Student: The target is UPF0178 protein C6I21_11755 from Alkalicoccus urumqiensis: MSRRSMKKILLDADASPVTKLVLSHCEAMSIPLTVVHSRDHVPRDGWPDWVDVHIVEAGPDAADFQLLAECRRGDLVITGDIGLAALCIGRGAEVLQFKGDRIRPEELDMLLALRYETQKARRRGKYGRGPSARSRDDDDRFARMLQTLTEAWSKGDGDV

The starting nanobody, numbered sequentially, is: QVQLQESGGGSVQAGGSLTLSCAASGYTFSSYAMGWFRQAPGKENEGVAAISKSGGSTTYADSVKGRFTISRDNAKDTVYLRMNSLKPEDTAIYYCASIRYDISTGELTIYWGQGTQVTVSS

Computed backbone of the complex, before any changes:
């Protein structure tokens, strides 16, 4: 048995709106959870002892690099960053966005092109439109997709 | 060398319809995702619609959902944008884009057309 014998969930926990949903799901399903966040976002009550926590220096790139370093084939990564998503998919991971959208590899080029134009405007000191407000439907979509992507993990082959 | 030629632009009254076409040549069209972007005077370039290389996935800006439809014909190397229920806010230069992300190298390549003007009068 290799040291990486189980699939795990990796959560980009900086300003995550789904942290409680993910914790509850991983606890209920006995799924290993790795979280990455900056020093500025340590929860008041800390993390449960069973969670593998990586605290990084402030700044957006440090969390992304740490999360990518922990990412393995077959893992599920939860992030709102399409750039990080593309790198994780390149390592063979699945990616689930905070609004419950699974990112498929064939969608990356169109999603990255849209993001690239927004980041060009930001580098020139202009800002693109921010994301829409999160709704209860987003939580329901997220929870359903999280269940769908991980339900076969207890069966060992992902046939369901 | 990649060439993208947009057509179908023009002037129309609010509530009207237009269909934009973009003919591609000089490369393997079916290996690229395609997108439509627009730029109104004094505004940033914004994504309008995009379609995966197979045509199996599409995405739309919220401002055009339900009114615009992107489609592609890989046998004719052409992507389309059908625009219904046009509003004055849709006035812009519309650009076709050919997009490829190489997952193994992490490189994103975007080729742009010359643009076609769409003007919607109230």
């Amino acid at each position: 048995m290799s040291r990486r014998s189980m699939k795990k969930i990796l959560l980009d926990a900086d300003a995550s709106p789904v942290t409680k949903l993910v914790l509850s799901h991983c606890e209920a399903m006995s799924i290993p959870l790795t979280v990455v966040h900056s020093r500025d976002h340590v929860p008041r009550d800390g993390w449960p002892d069973w969670v593998d926590v990586h605290i990084v220096e402030a700044g957006p790139d440090a969390a992304d690099f740490q999360l990518l370093a922990e990412c393995r084939r077959g893992d599920l990564v939860i992030t709102g960053d399409i750039g990080l998503a593309a790198l994780c998919i390149g390592r063979g991971a699945e990616v689930l966005q905070f609004k419950g959208d699974r990112i498929r590899p064939e969608e990356l080029d169109m999603l990255l092109a849209l993001r690239y134009e927004t980041q060009k405007a930001r580098r020139r000191g202009k800002y693109g439109r921010g994301p829409s407000a999160r709704s209860r439907d987003d939580d329901d979509r997220f929870a359903r997709m999280l269940q769908t992507l991980t339900e076969a993990w207890s069966k060992g082959d992902g046939d369901v | 060398q990649v060439q993208l030629q947009e057509s179908g632009g023009g002037s129309v009254q609010a509530g009207g319809s237009l269909t934009l076409s973009c003919a591609a040549s000089g490369y393997t069209f079916s290996s690229y995702a395609m997108g439509w972007f627009r730029q109104a005077p004094g505004k940033e370039n914004e994504g309008v619609a995009a379609i995966s290389k197979s045509g199996g996935s599409t995405t739309y800006a919220d401002s055009v959902k339900g009114r615009f439809t992107i489609s592609r014909d890989n046998a004719k190397d052409t992507v389309y944008l059908r625009m219904n229920s046009l509003k004055p806010e849709d006035t812009a230069i519309y650009y076709c884009a050919s997009i490829r992300y190489d997952i193994s190298t992490g490189e994103l390549t975007i080729y742009w057309g010359q643009g076609t003007q769409v003007t919607v009068s109230s």

All structures and outcomes here are model predictions, untested by experiment.

Would you expect the binder replacements serine 57 to glutamate and tyrosine 101 to phenylalanine to loosen its hold?

Tutor: Yes, the predicted hold loosens. Ser57, in CDR2, hydrogen-bonds to the target's Arg104 and Glu107, while Tyr101, in CDR3, rests against the target's Ala86, Leu108, Asp109 and Leu112. This candidate has no reliable placement. Glutamate might repel Glu107, and phenylalanine lacks tyrosine's hydroxyl, but the two effects cannot be separated.

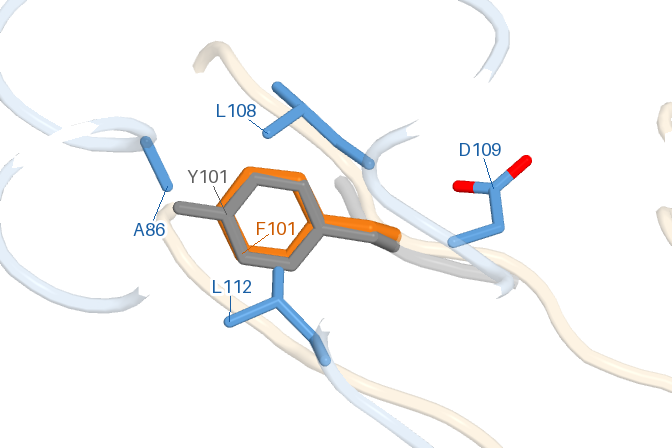
Binder tyrosine 101 to phenylalanine, with the old side chain gray, the new one orange, and target Ala86, Leu108, Asp109 and Leu112 blue. Each close-up shows one of several predicted models, with close polar atoms joined by dashes; the text goes by what most predictions agree on, which may be fewer bonds.

Student: Does serine 57 to isoleucine improve, impair or maintain binding?

Tutor: It likely maintains predicted binding. Serine's hydrogen bonds give way to packing against the target's Arg104, Glu106 and Glu107, apparently an even trade. The starting design remains the incumbent.

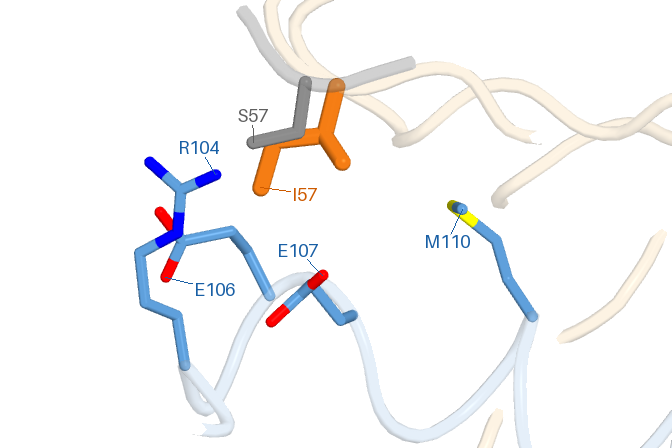
Serine 57 to isoleucine, beside target Arg104, Glu106, Glu107 and Met110.

Student: If built, would a candidate with tyrosine 101 to valine beat the incumbent?

Tutor: Probably not; it is predicted to fall short. No dependable binding position emerges. Valine is hydrophobic but short, and may not span the target patch that the ring covers.

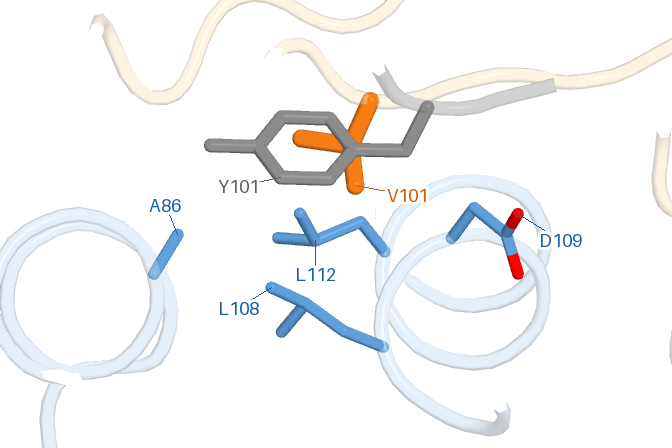
Tyrosine 101 to valine, near target Ala86, Leu108, Asp109 and Leu112.

Student: How does tyrosine 101 to asparagine affect affinity?

Tutor: Predicted affinity decreases sharply, and the placement is uncertain. A small polar amide is presumably a poor substitute for an aromatic ring against the target's alanine and two leucines.

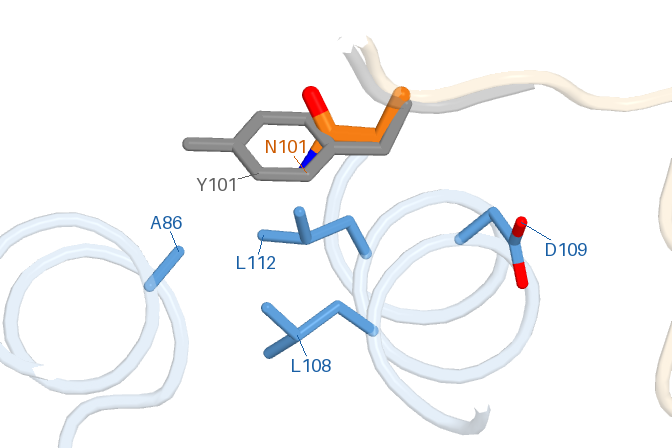
Tyrosine 101 to asparagine, overlaid on the earlier design's pose, with target Ala86, Leu108, Asp109 and Leu112.

Student: Do isoleucine 99 to tyrosine and isoleucine 103 to threonine weaken or strengthen the grip?

Tutor: They weaken the modelled grip greatly. In the incumbent's CDR3, Ile99 lies against the target's Asp109 and Ala113, and Ile103 against its Ile89 and Gly90. The candidate finds no convincing arrangement. Tyrosine may crowd the first site, or threonine may be too polar for the second.

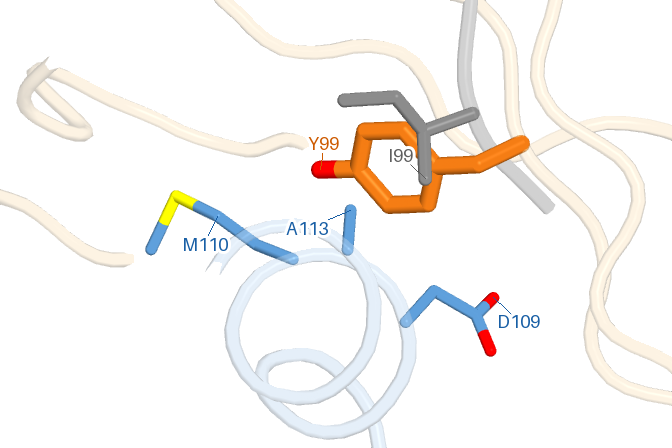
Isoleucine 99 to tyrosine, beside target Asp109, Met110 and Ala113.

Student: Does a candidate with serine 52 to threonine gain or lose affinity?

Tutor: It gains predicted affinity and becomes the incumbent. Ser52, in CDR2, only grazes the target's Glu106 and Met110, whereas threonine sits against both and reaches Glu107. Its extra methyl group plausibly fills a small gap while keeping a hydroxyl near this acidic surface.

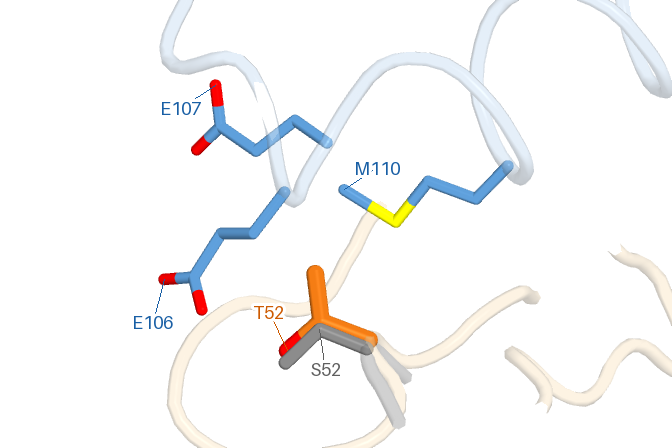
Serine 52 to threonine, facing target Glu106, Glu107 and Met110.

Student: Would you expect isoleucine 51 to leucine, together with leucine 108 to isoleucine, to loosen the hold?

Tutor: Yes, the predicted hold loosens substantially, and the pose becomes unreliable. The binder's Ile51, in CDR2, merely brushes the target's Met110, while its Leu108, in CDR3, leans on the target's Leu112. Both replacements preserve size and hydrophobicity, suggesting that shape matters, though this pair cannot show where.

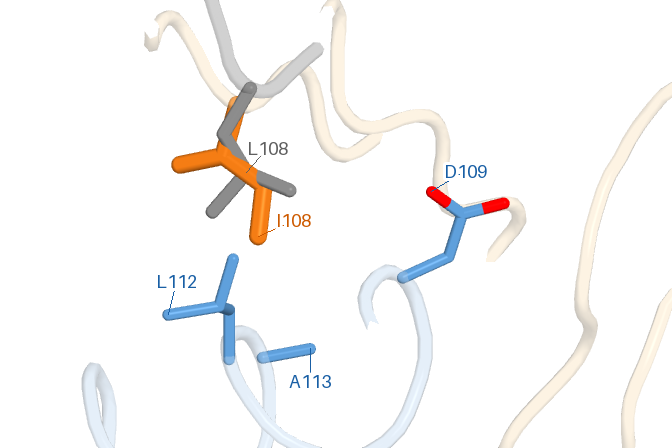
Binder leucine 108 to isoleucine, near target Asp109, Leu112 and Ala113.

Student: With Thr52 in place, does serine 57 to isoleucine improve, impair or maintain binding?

Tutor: It likely maintains it, by prediction, so the incumbent stays. Isoleucine gives up a hydrogen bond to the target's Glu107 and nestles against Arg104, Glu106, Glu107 and Met110. Meanwhile the binder's Thr52 loses contact with Glu107, so gains and losses may cancel.

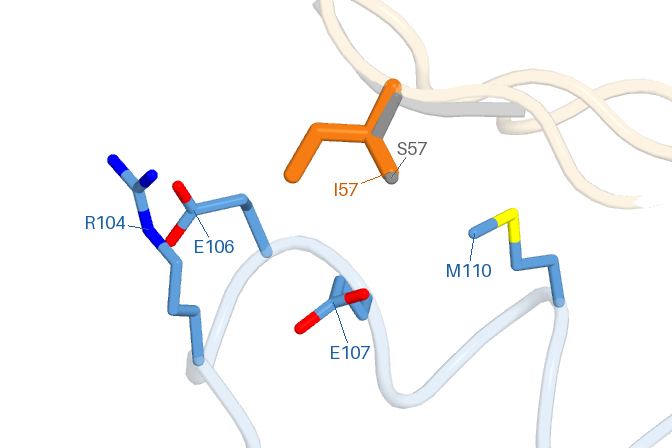
Serine 57 to isoleucine, among target Arg104, Glu106, Glu107 and Met110.

Student: Would the binder's leucine 108 to isoleucine, alone, beat the incumbent?

Tutor: Probably not; it is predicted to fall far short, with no trustworthy pose. This replacement is therefore enough for a large loss without the change at 51. Isoleucine branches closer to the backbone, which may spoil the fit against the target's Leu112 or disturb CDR3.

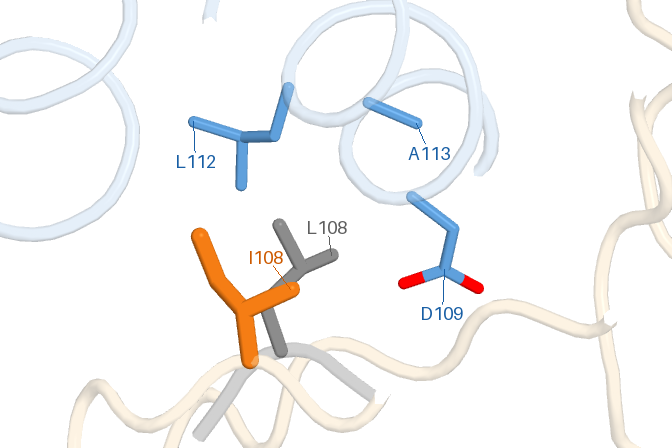
Binder leucine 108 to isoleucine, beside target Asp109, Leu112 and Ala113.

Student: What is the effect of tyrosine 101 to threonine on affinity?

Tutor: Computed affinity decreases steeply, and no clear placement emerges. Threonine offers a hydroxyl but little surface for the target's Ala86, Leu108 and Leu112. A hydroxyl alone apparently cannot stand in for tyrosine.

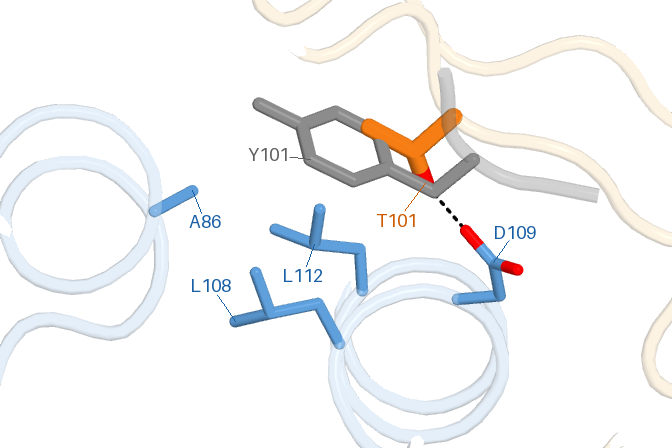
Tyrosine 101 to threonine, near target Ala86, Leu108, Asp109 and Leu112.

Student: Does tyrosine 101 to tryptophan weaken or strengthen the grip?

Tutor: It weakens the predicted grip. Tryptophan still meets the target's Ala86, Asp109 and Leu112, and adds a backbone hydrogen bond to Asp109. However, it loses the target's Leu108, and the binder's Ile103 comes away from Ile89. The larger ring system may shift the loop, so being aromatic seems insufficient.

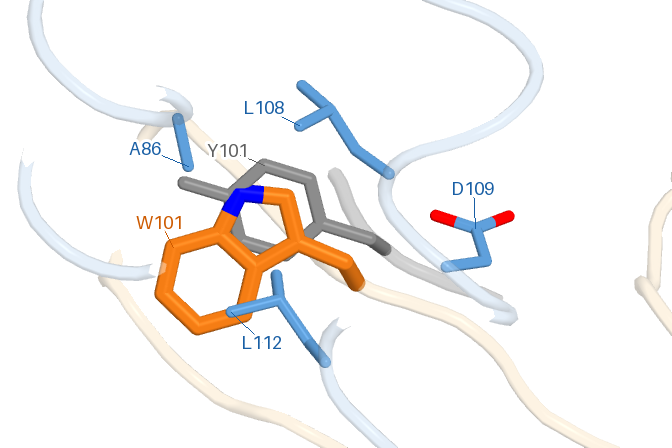
Tyrosine 101 to tryptophan, against target Ala86, Leu108, Asp109 and Leu112.

Student: Does a candidate with serine 54 to arginine and tyrosine 101 to valine gain or lose affinity?

Tutor: It loses much of its predicted affinity and has no settled pose. Ser54, in CDR2, makes no lasting contact with the target, while valine removes the ring at 101. Valine already hurt on its own, so it is a likely contributor; arginine's effect is unknown.

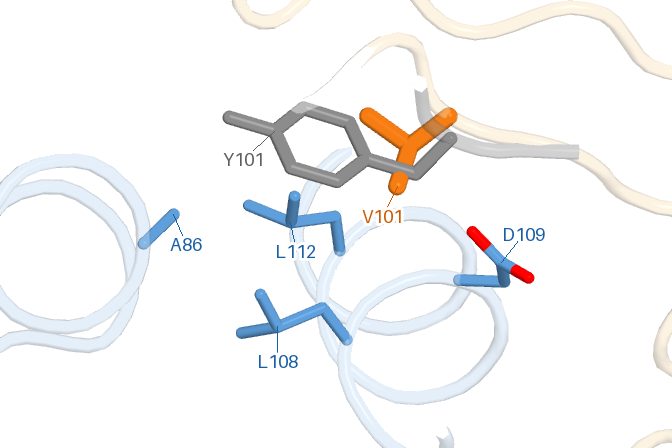
Tyrosine 101 to valine, beside target Ala86, Leu108, Asp109 and Leu112.

Student: Would you expect lysine 53 to arginine and serine 104 to proline to loosen the hold?

Tutor: No, the predicted hold tightens, and this candidate becomes the incumbent. Lys53, in CDR2, has no consistent target contact, but arginine forms a salt bridge with the target's Asp109, perhaps helped by its longer reach. The binder's position 104 makes no stable contact before or after, though proline could stiffen CDR3. The gain comes despite Ile103 leaving the target's Ile89 and Gly90, and neither replacement can take sole credit.

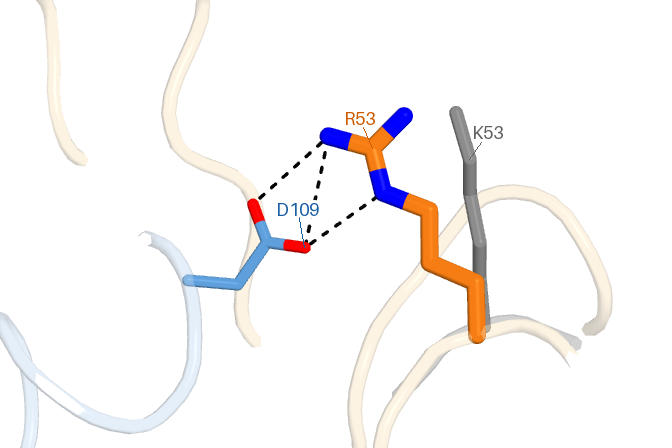
Lysine 53 to arginine, with target Asp109.

Student: Do threonine 52 to serine and tyrosine 101 to phenylalanine improve, impair or maintain binding?

Tutor: They likely impair it, by a large predicted margin. Serine gives up threonine's contacts with the target's Glu106, Glu107 and Met110. Phenylalanine keeps Ala86, Leu112 and the backbone hydrogen bond this incumbent makes to Asp109, but no longer presses against the target's Leu108 or Asp109. The binder's Phe37 also loses the target's Ala113. Undoing the earlier gain at 52 probably contributes, but phenylalanine's share is unresolved.

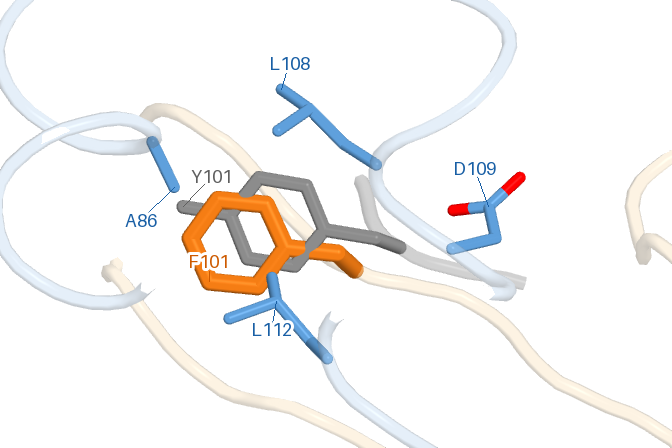
Tyrosine 101 to phenylalanine, facing target Ala86, Leu108, Asp109 and Leu112.

Student: Would serine 57 to isoleucine with glycine 106 to alanine beat the incumbent?

Tutor: Most likely, yes; it is predicted to bind better and takes over. Ile57 again trades the hydrogen bond to the target's Glu107 for packing along Arg104, Glu106 and Glu107. In CDR3, Ala106 just grazes the target's Leu87, where glycine had no regular contact. The binder's Phe37, Glu44 and Thr52 lose touch with the target's Ala113, Arg124 and Glu107, respectively, so the contacts do not clearly explain the gain. Isoleucine alone was neutral in earlier designs, and alanine may steady the loop, but it is never tried alone.

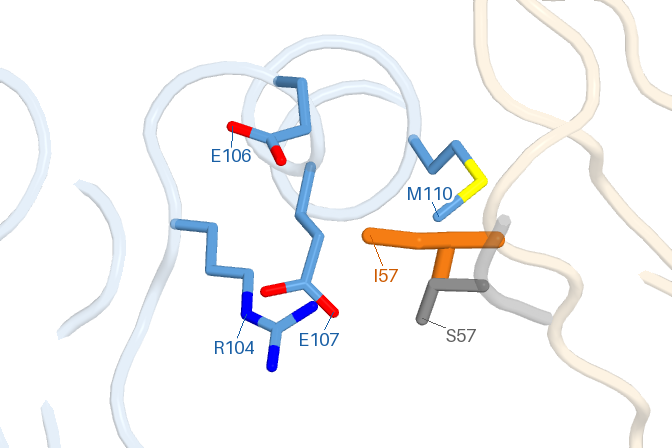
Serine 57 to isoleucine, alongside target Arg104, Glu106, Glu107 and Met110.

Student: Which design is best overall?

Tutor: That last candidate, which carries Thr52, Arg53, Ile57, Pro104 and Ala106. It is predicted to bind far better than the start, with moderate confidence in its interface.

Its sequence is: QVQLQESGGGSVQAGGSLTLSCAASGYTFSSYAMGWFRQAPGKENEGVAAITRSGGITTYADSVKGRFTISRDNAKDTVYLRMNSLKPEDTAIYYCASIRYDIPTAELTIYWGQGTQVTVSS

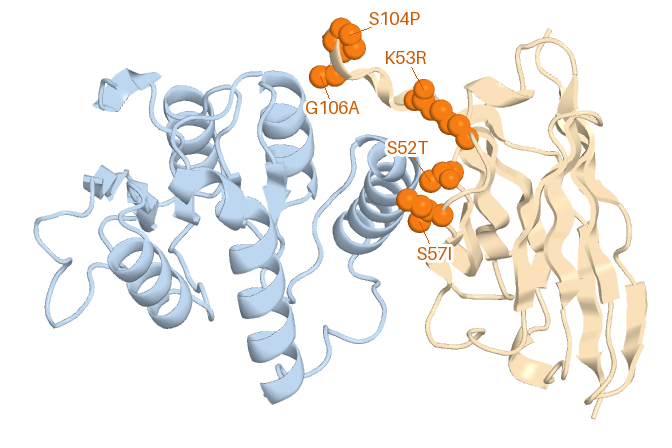
The final complex, with the target pale blue, the binder pale orange, and side chains that differ from the start as orange spheres.

Student: What does this target want from a binder?

Tutor: The predictions favor closely fitted side chains along the target's helical stretch from Glu106 to Ala121. In CDR3, they favor tyrosine at 101, covering the target's Ala86, Leu108 and Leu112, and leucine at 108, against Leu112. The binder's Ile99, Ile103 and Ile110 add hydrophobic packing, while framework Phe37, Asn45 and Trp112 meet the target's Glu117, though none of these is varied alone.

In CDR2, they favor threonine at 52, beside the target's Met110, and arginine at 53, paired with Asp109, with the caveat that arginine arrives together with Pro104. Position 57 accepts serine or isoleucine, the latter coming out ahead only alongside Ala106.

They argue against small side chains or tryptophan at 101 and against isoleucine at 108. Phenylalanine at 101, glutamate at 57, tyrosine at 99 and threonine at 103 are suspect, but appear only in losing pairs. Even a chemically conservative replacement can carry a large predicted cost on this surface.